The starting design is a 126-residue nanobody, modelled against a phosphopantetheine-binding protein from Streptomyces gilvifuscus.

Target sequence, possibly a single domain: VFDSADAATQPGTEAEQLIADIWSEVLDLPGLDIHTNFFALGGHSLLATRIVSRLRAALNTDIPLALIFDNPTIHTMAIALEELLLETVAEPTAADGASIERTPS

Starting nanobody: QVQLVESGGGLVQAGGSLRLSCAASGNISDLYVVGWYRQTPGSQRELVATIVMRKYRDAGNTNYVDSVKGRFTISGDNAKNTVYLQMSSLKPEDTAVYYCNLNEVDEEEETVEEYWGQGTQVTVSS

Backbone model:
Amino acid sequence: VFDSADAATQPGTEAEQLIADIWSEVLDLPGLDIHTNFFALGGHSLLATRIVSRLRAALNTDIPLALIFDNPTIHTMAIALEELLLETVAEPTAADGASIERTPS
Amino acid sequence: QVQLVESGGGLVQAGGSLRLSCAASGNISDLYVVGWYRQTPGSQRELVATIVMRKYRDAGNTNYVDSVKGRFTISGDNAKNTVYLQMSSLKPEDTAVYYCNLNEVDEEEETVEEYWGQGTQVTVSS
């Protein structure tokens, strides 16, 4: 019977896939839903530190431990990670945006 | 060390409200996560709600299990290191011992210390 096929929302980005792989290894759980809260999966805070340590090693980047606590799903963690990586490696694309006129509203 | 004092449990009629409090004392790190769990006899503790707390700014992300969403609200007062669970529209199936769980995060040492309260009984009569 396959009418209840895998309802878990699968990773859709490279960041989501990386995080899902690490979560799966640390939690020993396959097929994680990217919207499920880490603590609802039986995650404990010690396991959360292991996840971040693995993520730091995989990306060779100083990722704050708070990332998983502030963003406790694969999906939200991936968004925060992508934002962090843009700040650390990408050059700003902003043109000189100085305004000649500025009116307070 | 951190110590947790729960309060606010008791007996209430179905449809009623209770507010649980979990006060953390001691020197607590900037980042900690507080969860409310509940347990009925013969079952494992189950998560009810979580809140991410910051000592020097407003509380962060909250999460609720589906069975309480819309009826329970978790909130925090970071100045008092106190977390509340406002329980509304209570049902007999909400009857349980409610436990406060605190995970103190040390970002520099990459460690976590876990603390549990003693539990407070909530009984919802029909």

All structures and outcomes here are computed predictions, and real binding may differ. Numbering runs sequentially along each chain, without an antibody numbering scheme.

The nanobody sits on a largely helical surface, with Leu31 and Val33 (CDR1), Val52 (CDR2) and Val105 (CDR3) around the target's Phe69. Its Arg54 and framework Asn61 hold target Asp70, while CDR3 extends across target Ser45, Thr49, Ser53 and Arg56. Each step makes one substitution in the best design so far and is compared with that design.

Glu114, in CDR3, has no consistent contact with the target. What does Glu114Gln do?

Result: It is predicted to be tolerated, with no gain. Glutamine also stays clear of the target, so the charge seems to matter little here. The starting design stays.

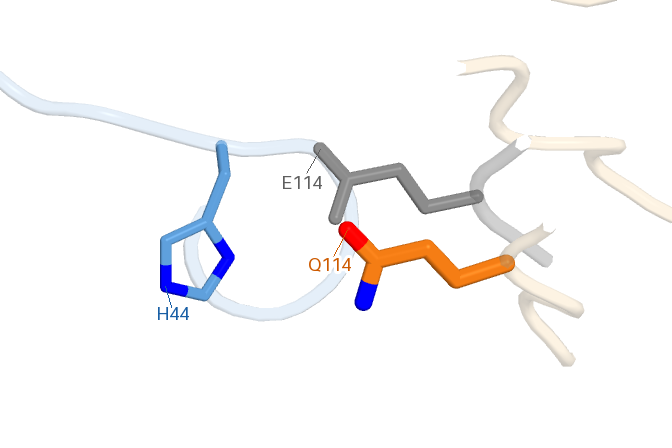
Glu114Gln near target His44, with the old side chain in gray, the new one in orange and the target in blue. These views use one predicted model apiece and draw its polar contacts as dashes; the description keeps to bonds found in a majority of the models.

Glu110, in CDR3, hydrogen-bonds to target Ser53 and forms a salt bridge with Arg56. How does Glu110Ala fare?

Result: By the model, it is about as likely to bind, and it is not kept. Alanine only grazes target Leu65. The lost polar bonds may have been worth little, as is common where water competes for them.

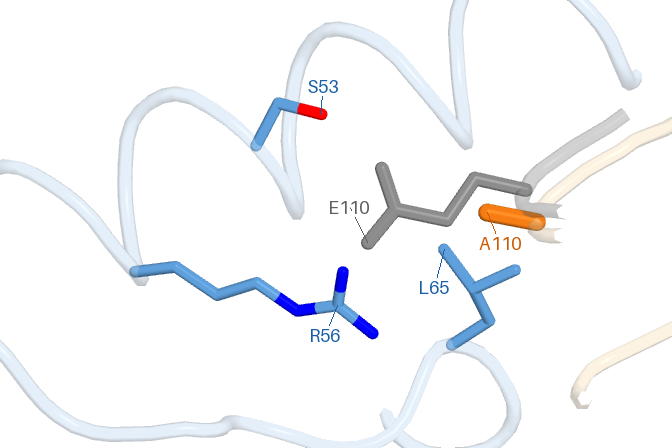
Glu110Ala with target Ser53, Arg56 and Leu65.

Glu107, in CDR3, brushes target Pro64, Leu65 and Ala66. What follows from Glu107Val?

Result: The prediction hardly moves, so glutamate stays. Valine just reaches target Ala66, apparently trading one marginal contact for another.

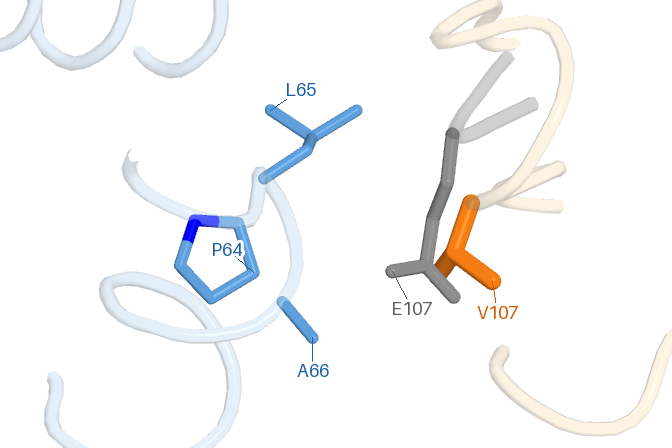
Glu107Val with target Pro64, Leu65 and Ala66.

Glu110 still pairs with target Ser53 and Arg56. What happens with Glu110Phe?

Result: This design is more likely to bind, by the model, and becomes the best so far. The ring lies against target Thr49, Val52, Ser53, Arg56 and Leu65, probably covering nonpolar surface that glutamate and alanine leave open. The nanobody's Glu107 also settles against target Pro64 and hydrogen-bonds to the Leu65 backbone, and its framework Leu47 meets target Ala40.

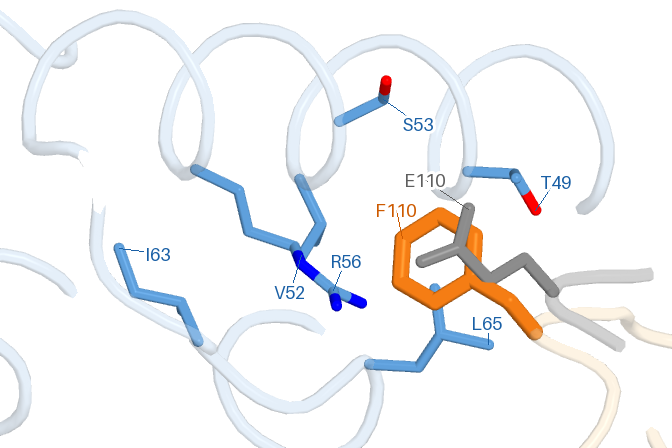
Glu110Phe with target Thr49, Val52, Ser53, Arg56, Ile63 and Leu65.

Thr111, in CDR3, makes glancing contact with target Leu65. Does Thr111Asn matter?

Result: No real change is predicted, and threonine remains. Asparagine touches the same residue just as lightly, suggesting a peripheral position.

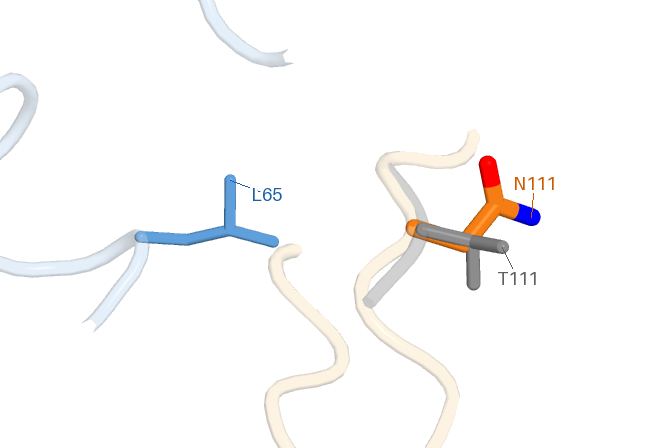
Thr111Asn beside target Leu65.

Asn103, in CDR3, now only skims target Ser45 and Phe69. What is the effect of Asn103Val?

Result: The substitution is predicted to be advantageous and is carried forward. Valine rests firmly against both residues. A compact nonpolar group probably suits the neighbouring aromatic ring better than an amide, which is costly to take out of water.

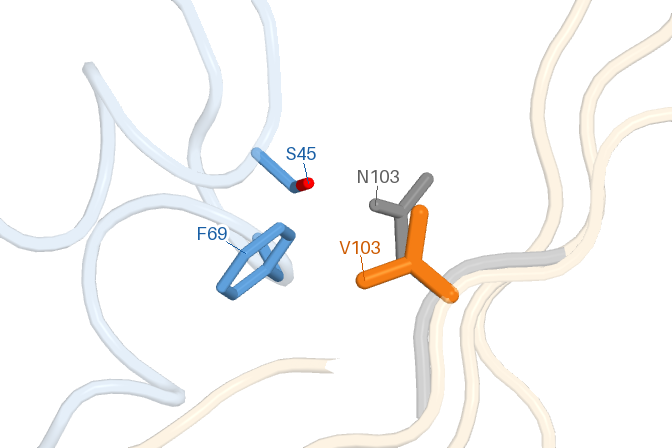
Asn103Val with target Ser45 and Phe69.

Val112, in CDR3, lies against target Ser45, Thr49 and Phe69. How does Val112Ser compare?

Result: The model makes it much less likely to bind, so valine stays. Serine hydrogen-bonds to target Thr49 and the Ser45 backbone but leaves Phe69. The new bonds apparently cannot repay the lost nonpolar contact.

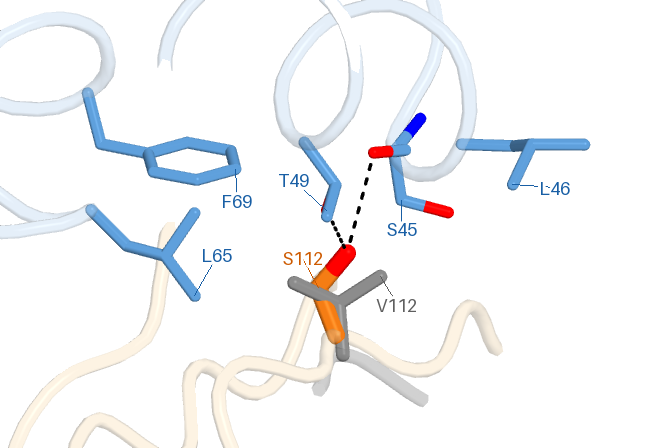
Val112Ser with target Ser45, Leu46, Thr49, Leu65 and Phe69.

Val103 sits against target Ser45 and Phe69. What does Val103Ser bring?

Result: It is predicted to be damaging and is dropped. Serine scarcely reaches target Ser45 and loses Phe69, and the nanobody's Leu47 parts from target Ala40. A small polar group probably leaves this spot underfilled.

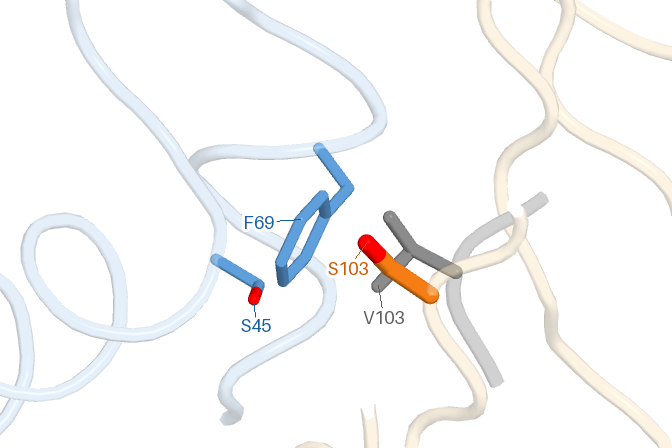
Val103Ser with target Ser45 and Phe69.

Glu107 now rests on target Pro64 and Leu65 and hydrogen-bonds to the backbone of Leu65 and Ala66. What comes of Glu107Arg?

Result: Predicted to be severely damaging, it is discarded. The model cannot place this nanobody reliably, so its contacts are unknown. Arginine presumably cannot replace a carboxylate accepting bonds from backbone NH groups. The harmless valine substitution came before those bonds had formed.

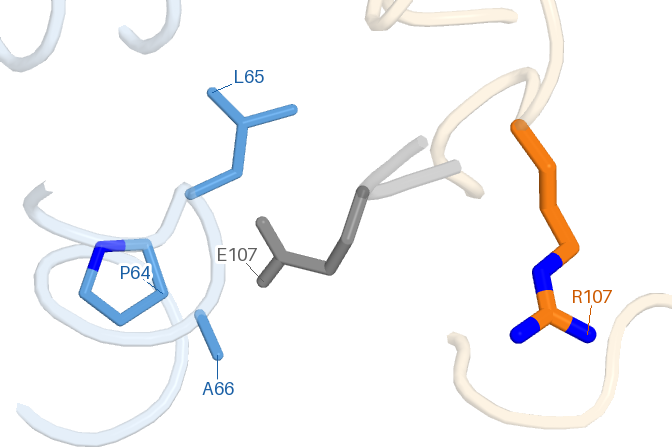
Glu107Arg laid onto the earlier design's pose, with target Pro64, Leu65 and Ala66.

Phe110 covers target Val52, Ser53, Arg56 and Leu65. What about Phe110Leu?

Result: By the model, this version is less likely to bind, and phenylalanine stays. Leucine meets the same residues, so the contacts alone do not explain the loss. A flat ring may fill the site more closely.

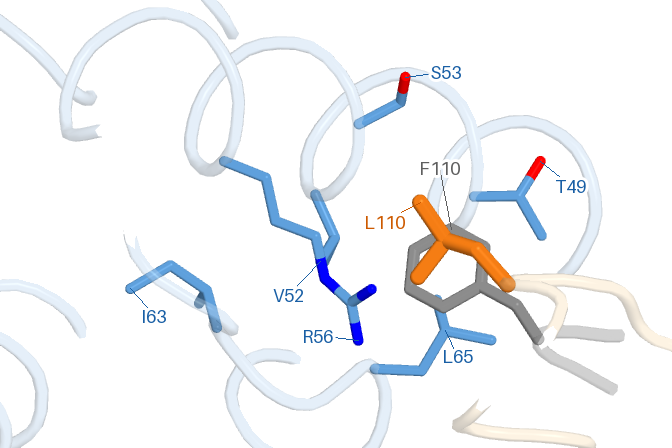
Phe110Leu with target Thr49, Val52, Ser53, Arg56, Ile63 and Leu65.

Leu31, in CDR1, leans on target Ala66. How does Leu31Asn turn out?

Result: The design is far less likely to bind, by the model, and is set aside. No dependable binding arrangement emerges. Leucine may provide nonpolar cover or support the loop in a way that asparagine cannot.

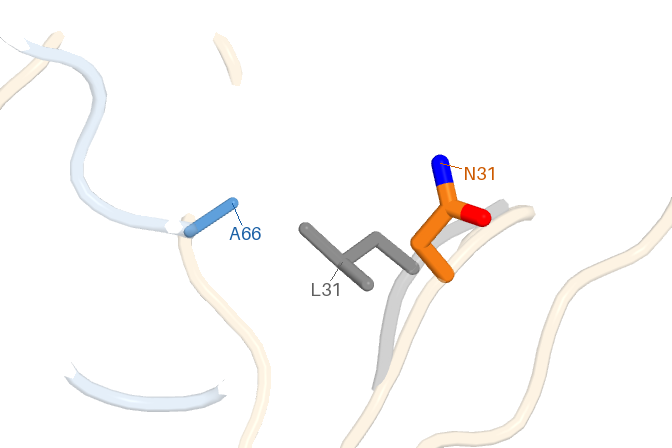
Leu31Asn laid onto the earlier design's pose, beside target Ala66.

Val105, in CDR3, contacts target Leu65 and Phe69. What does Val105Ile change?

Result: Isoleucine is predicted to be advantageous and joins Phe110 and Val103 in the best design so far. It keeps both partners, and its extra carbon probably fills the space between them better. Elsewhere, the nanobody's Glu114 gains a hydrogen bond to target Ser45, while its Leu31 eases away from Ala66.

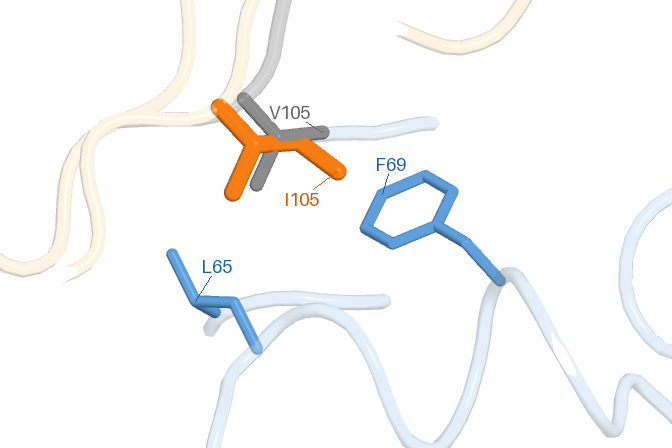
Val105Ile with target Leu65 and Phe69.

Phe110 remains against target Val52, Ser53, Arg56 and Leu65. How does Phe110Trp perform?

Result: The larger ring is predicted to be damaging and is not adopted. It keeps the other partners but loses target Ser53, and the nanobody's Glu114 loses its bond to Ser45. The extra bulk may displace CDR3.

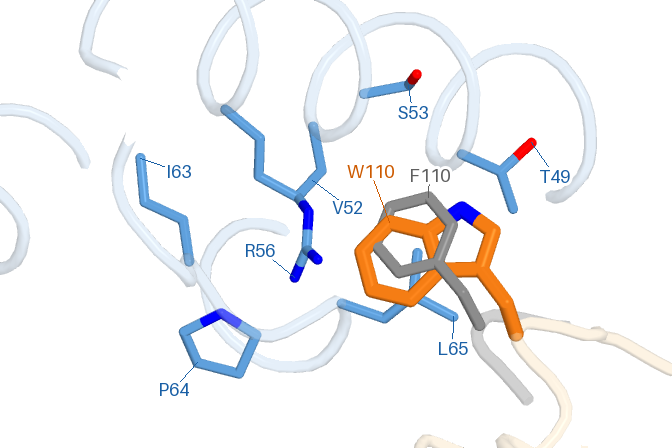
Phe110Trp with target Thr49, Val52, Ser53, Arg56, Ile63, Pro64 and Leu65.

Thr111 still just brushes target Leu65. What is expected of Thr111Ser?

Result: It is predicted to be tolerated without benefit, so nothing changes. Serine keeps the same faint contact, again suggesting that little depends on this side chain.

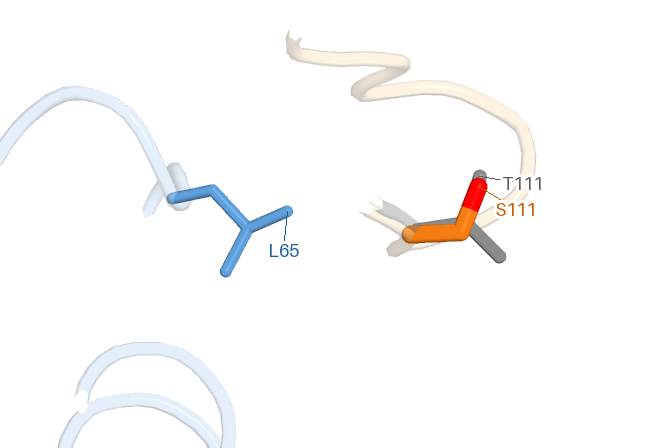
Thr111Ser beside target Leu65.

The nanobody's Val52, in CDR2, touches target Phe69 and Asp70. Where does Val52Lys lead?

Result: The model finds it much less likely to bind, and valine is retained. Lysine forms a salt bridge with target Asp70, but the nanobody's Arg54 loses its own, and the Phe69 contact disappears. The design seems to swap one ion pair for another while giving up nonpolar contact.

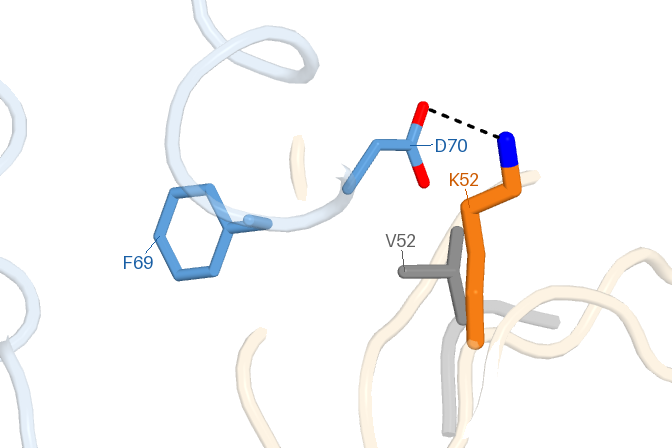
Val52Lys with target Phe69 and Asp70.

Val103 continues to contact target Ser45 and Phe69. What does Val103Leu do?

Result: This design is less likely to bind, by the model, so Val103 stays. Leucine keeps target Phe69 and reaches Phe39 but leaves Ser45. The nanobody's Leu47, Val52 and Glu114 each lose a contact, suggesting that the longer side chain shifts the interface.

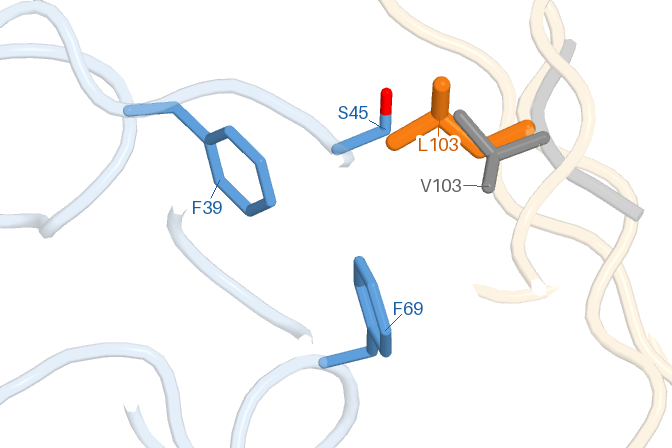
Val103Leu with target Phe39, Ser45 and Phe69.

Leu31 now only grazes target Ala66. What happens with Leu31Ser?

Result: It is predicted to be strongly damaging and is rejected. Serine makes no lasting target contact, but so small a loss does not explain so large an effect. With asparagine also faring badly, leucine may be helping to shape CDR1.

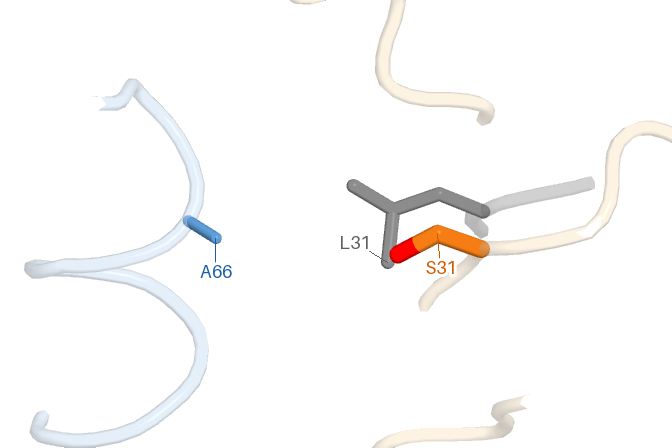
Leu31Ser beside target Ala66.

Val103 lies against target Ser45 and Phe69, now with Ile105 nearby in the loop. How does Val103Ser fare in this setting?

Result: The predicted damage is large this time, and valine is kept. Serine hydrogen-bonds to target Ser45 but loses Phe69, while the nanobody's Leu47 leaves target Asn37 and Ala40 and its Val52 leaves Asp70. Again, a polar bond seems a poor exchange for a close nonpolar fit.

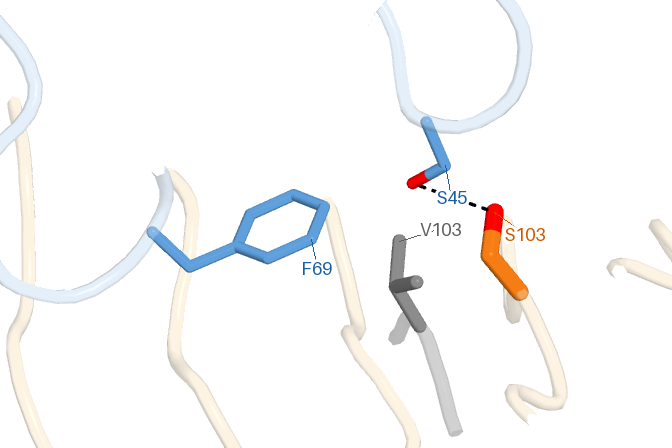
Val103Ser in the Ile105 design, with target Ser45 and Phe69.

Val33, in CDR1, contacts target Phe69. What is the effect of Val33His?

Result: By the model, the design is more likely to bind, and the substitution is kept. Histidine touches both target Phe39 and Phe69, and its flat ring plausibly bridges these aromatic side chains better than valine does.

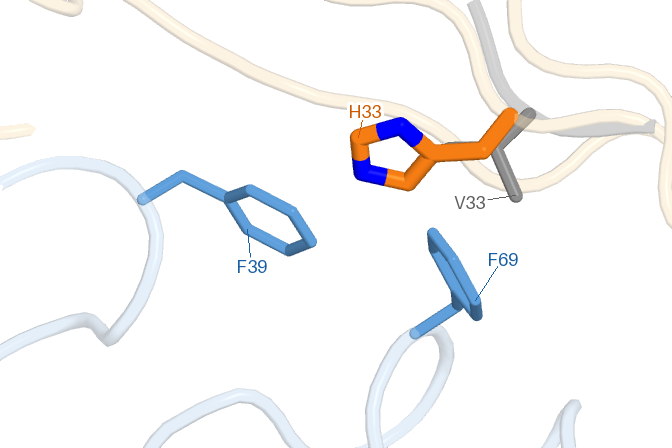
Val33His with target Phe39 and Phe69.

The best design overall carries Val33His, Asn103Val, Val105Ile and Glu110Phe. By the model, it is far more likely to bind than the starting nanobody, and its interface is predicted with confidence.

Final nanobody: QVQLVESGGGLVQAGGSLRLSCAASGNISDLYHVGWYRQTPGSQRELVATIVMRKYRDAGNTNYVDSVKGRFTISGDNAKNTVYLQMSSLKPEDTAVYYCNLVEIDEEEFTVEEYWGQGTQVTVSS

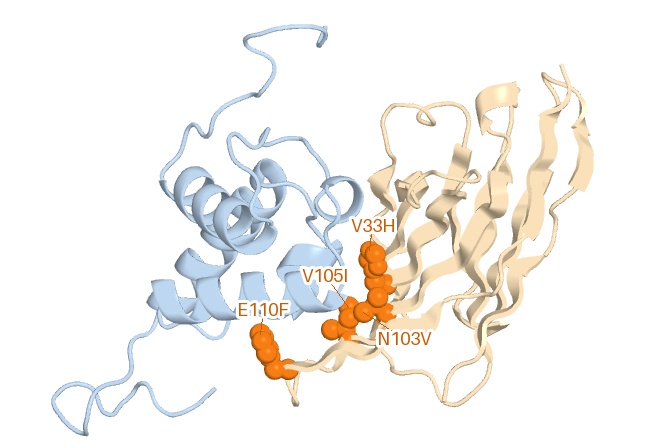
The whole final complex, with the target in pale blue, the nanobody in pale orange and the side chains that differ from the start as orange spheres.

Against this target, the predictions favor close, mostly nonpolar cover of Phe69 and its neighbours Phe39 and Leu65. The nanobody supplies it with histidine at 33, valine at 52, 103 and 112, and isoleucine at 105. At 110, phenylalanine best suits the patch formed by target Val52, Ser53, Arg56 and Leu65. Polar contacts complete the modelled interface: the nanobody's Glu107 meets the backbone of target Leu65 and Ala66, and its Arg54 and Asn61 hold Asp70. Leucine is favored at 31 despite its slight contact, whereas 111 accepts other small polar residues.

The predictions disfavor serine at 103 or 112, even when it gains hydrogen bonds, as well as small polar residues at 31 and positive side chains at 52 or 107. Shape matters alongside hydrophobicity, since leucine at 103 and either leucine or tryptophan at 110 are all predicted to be damaging.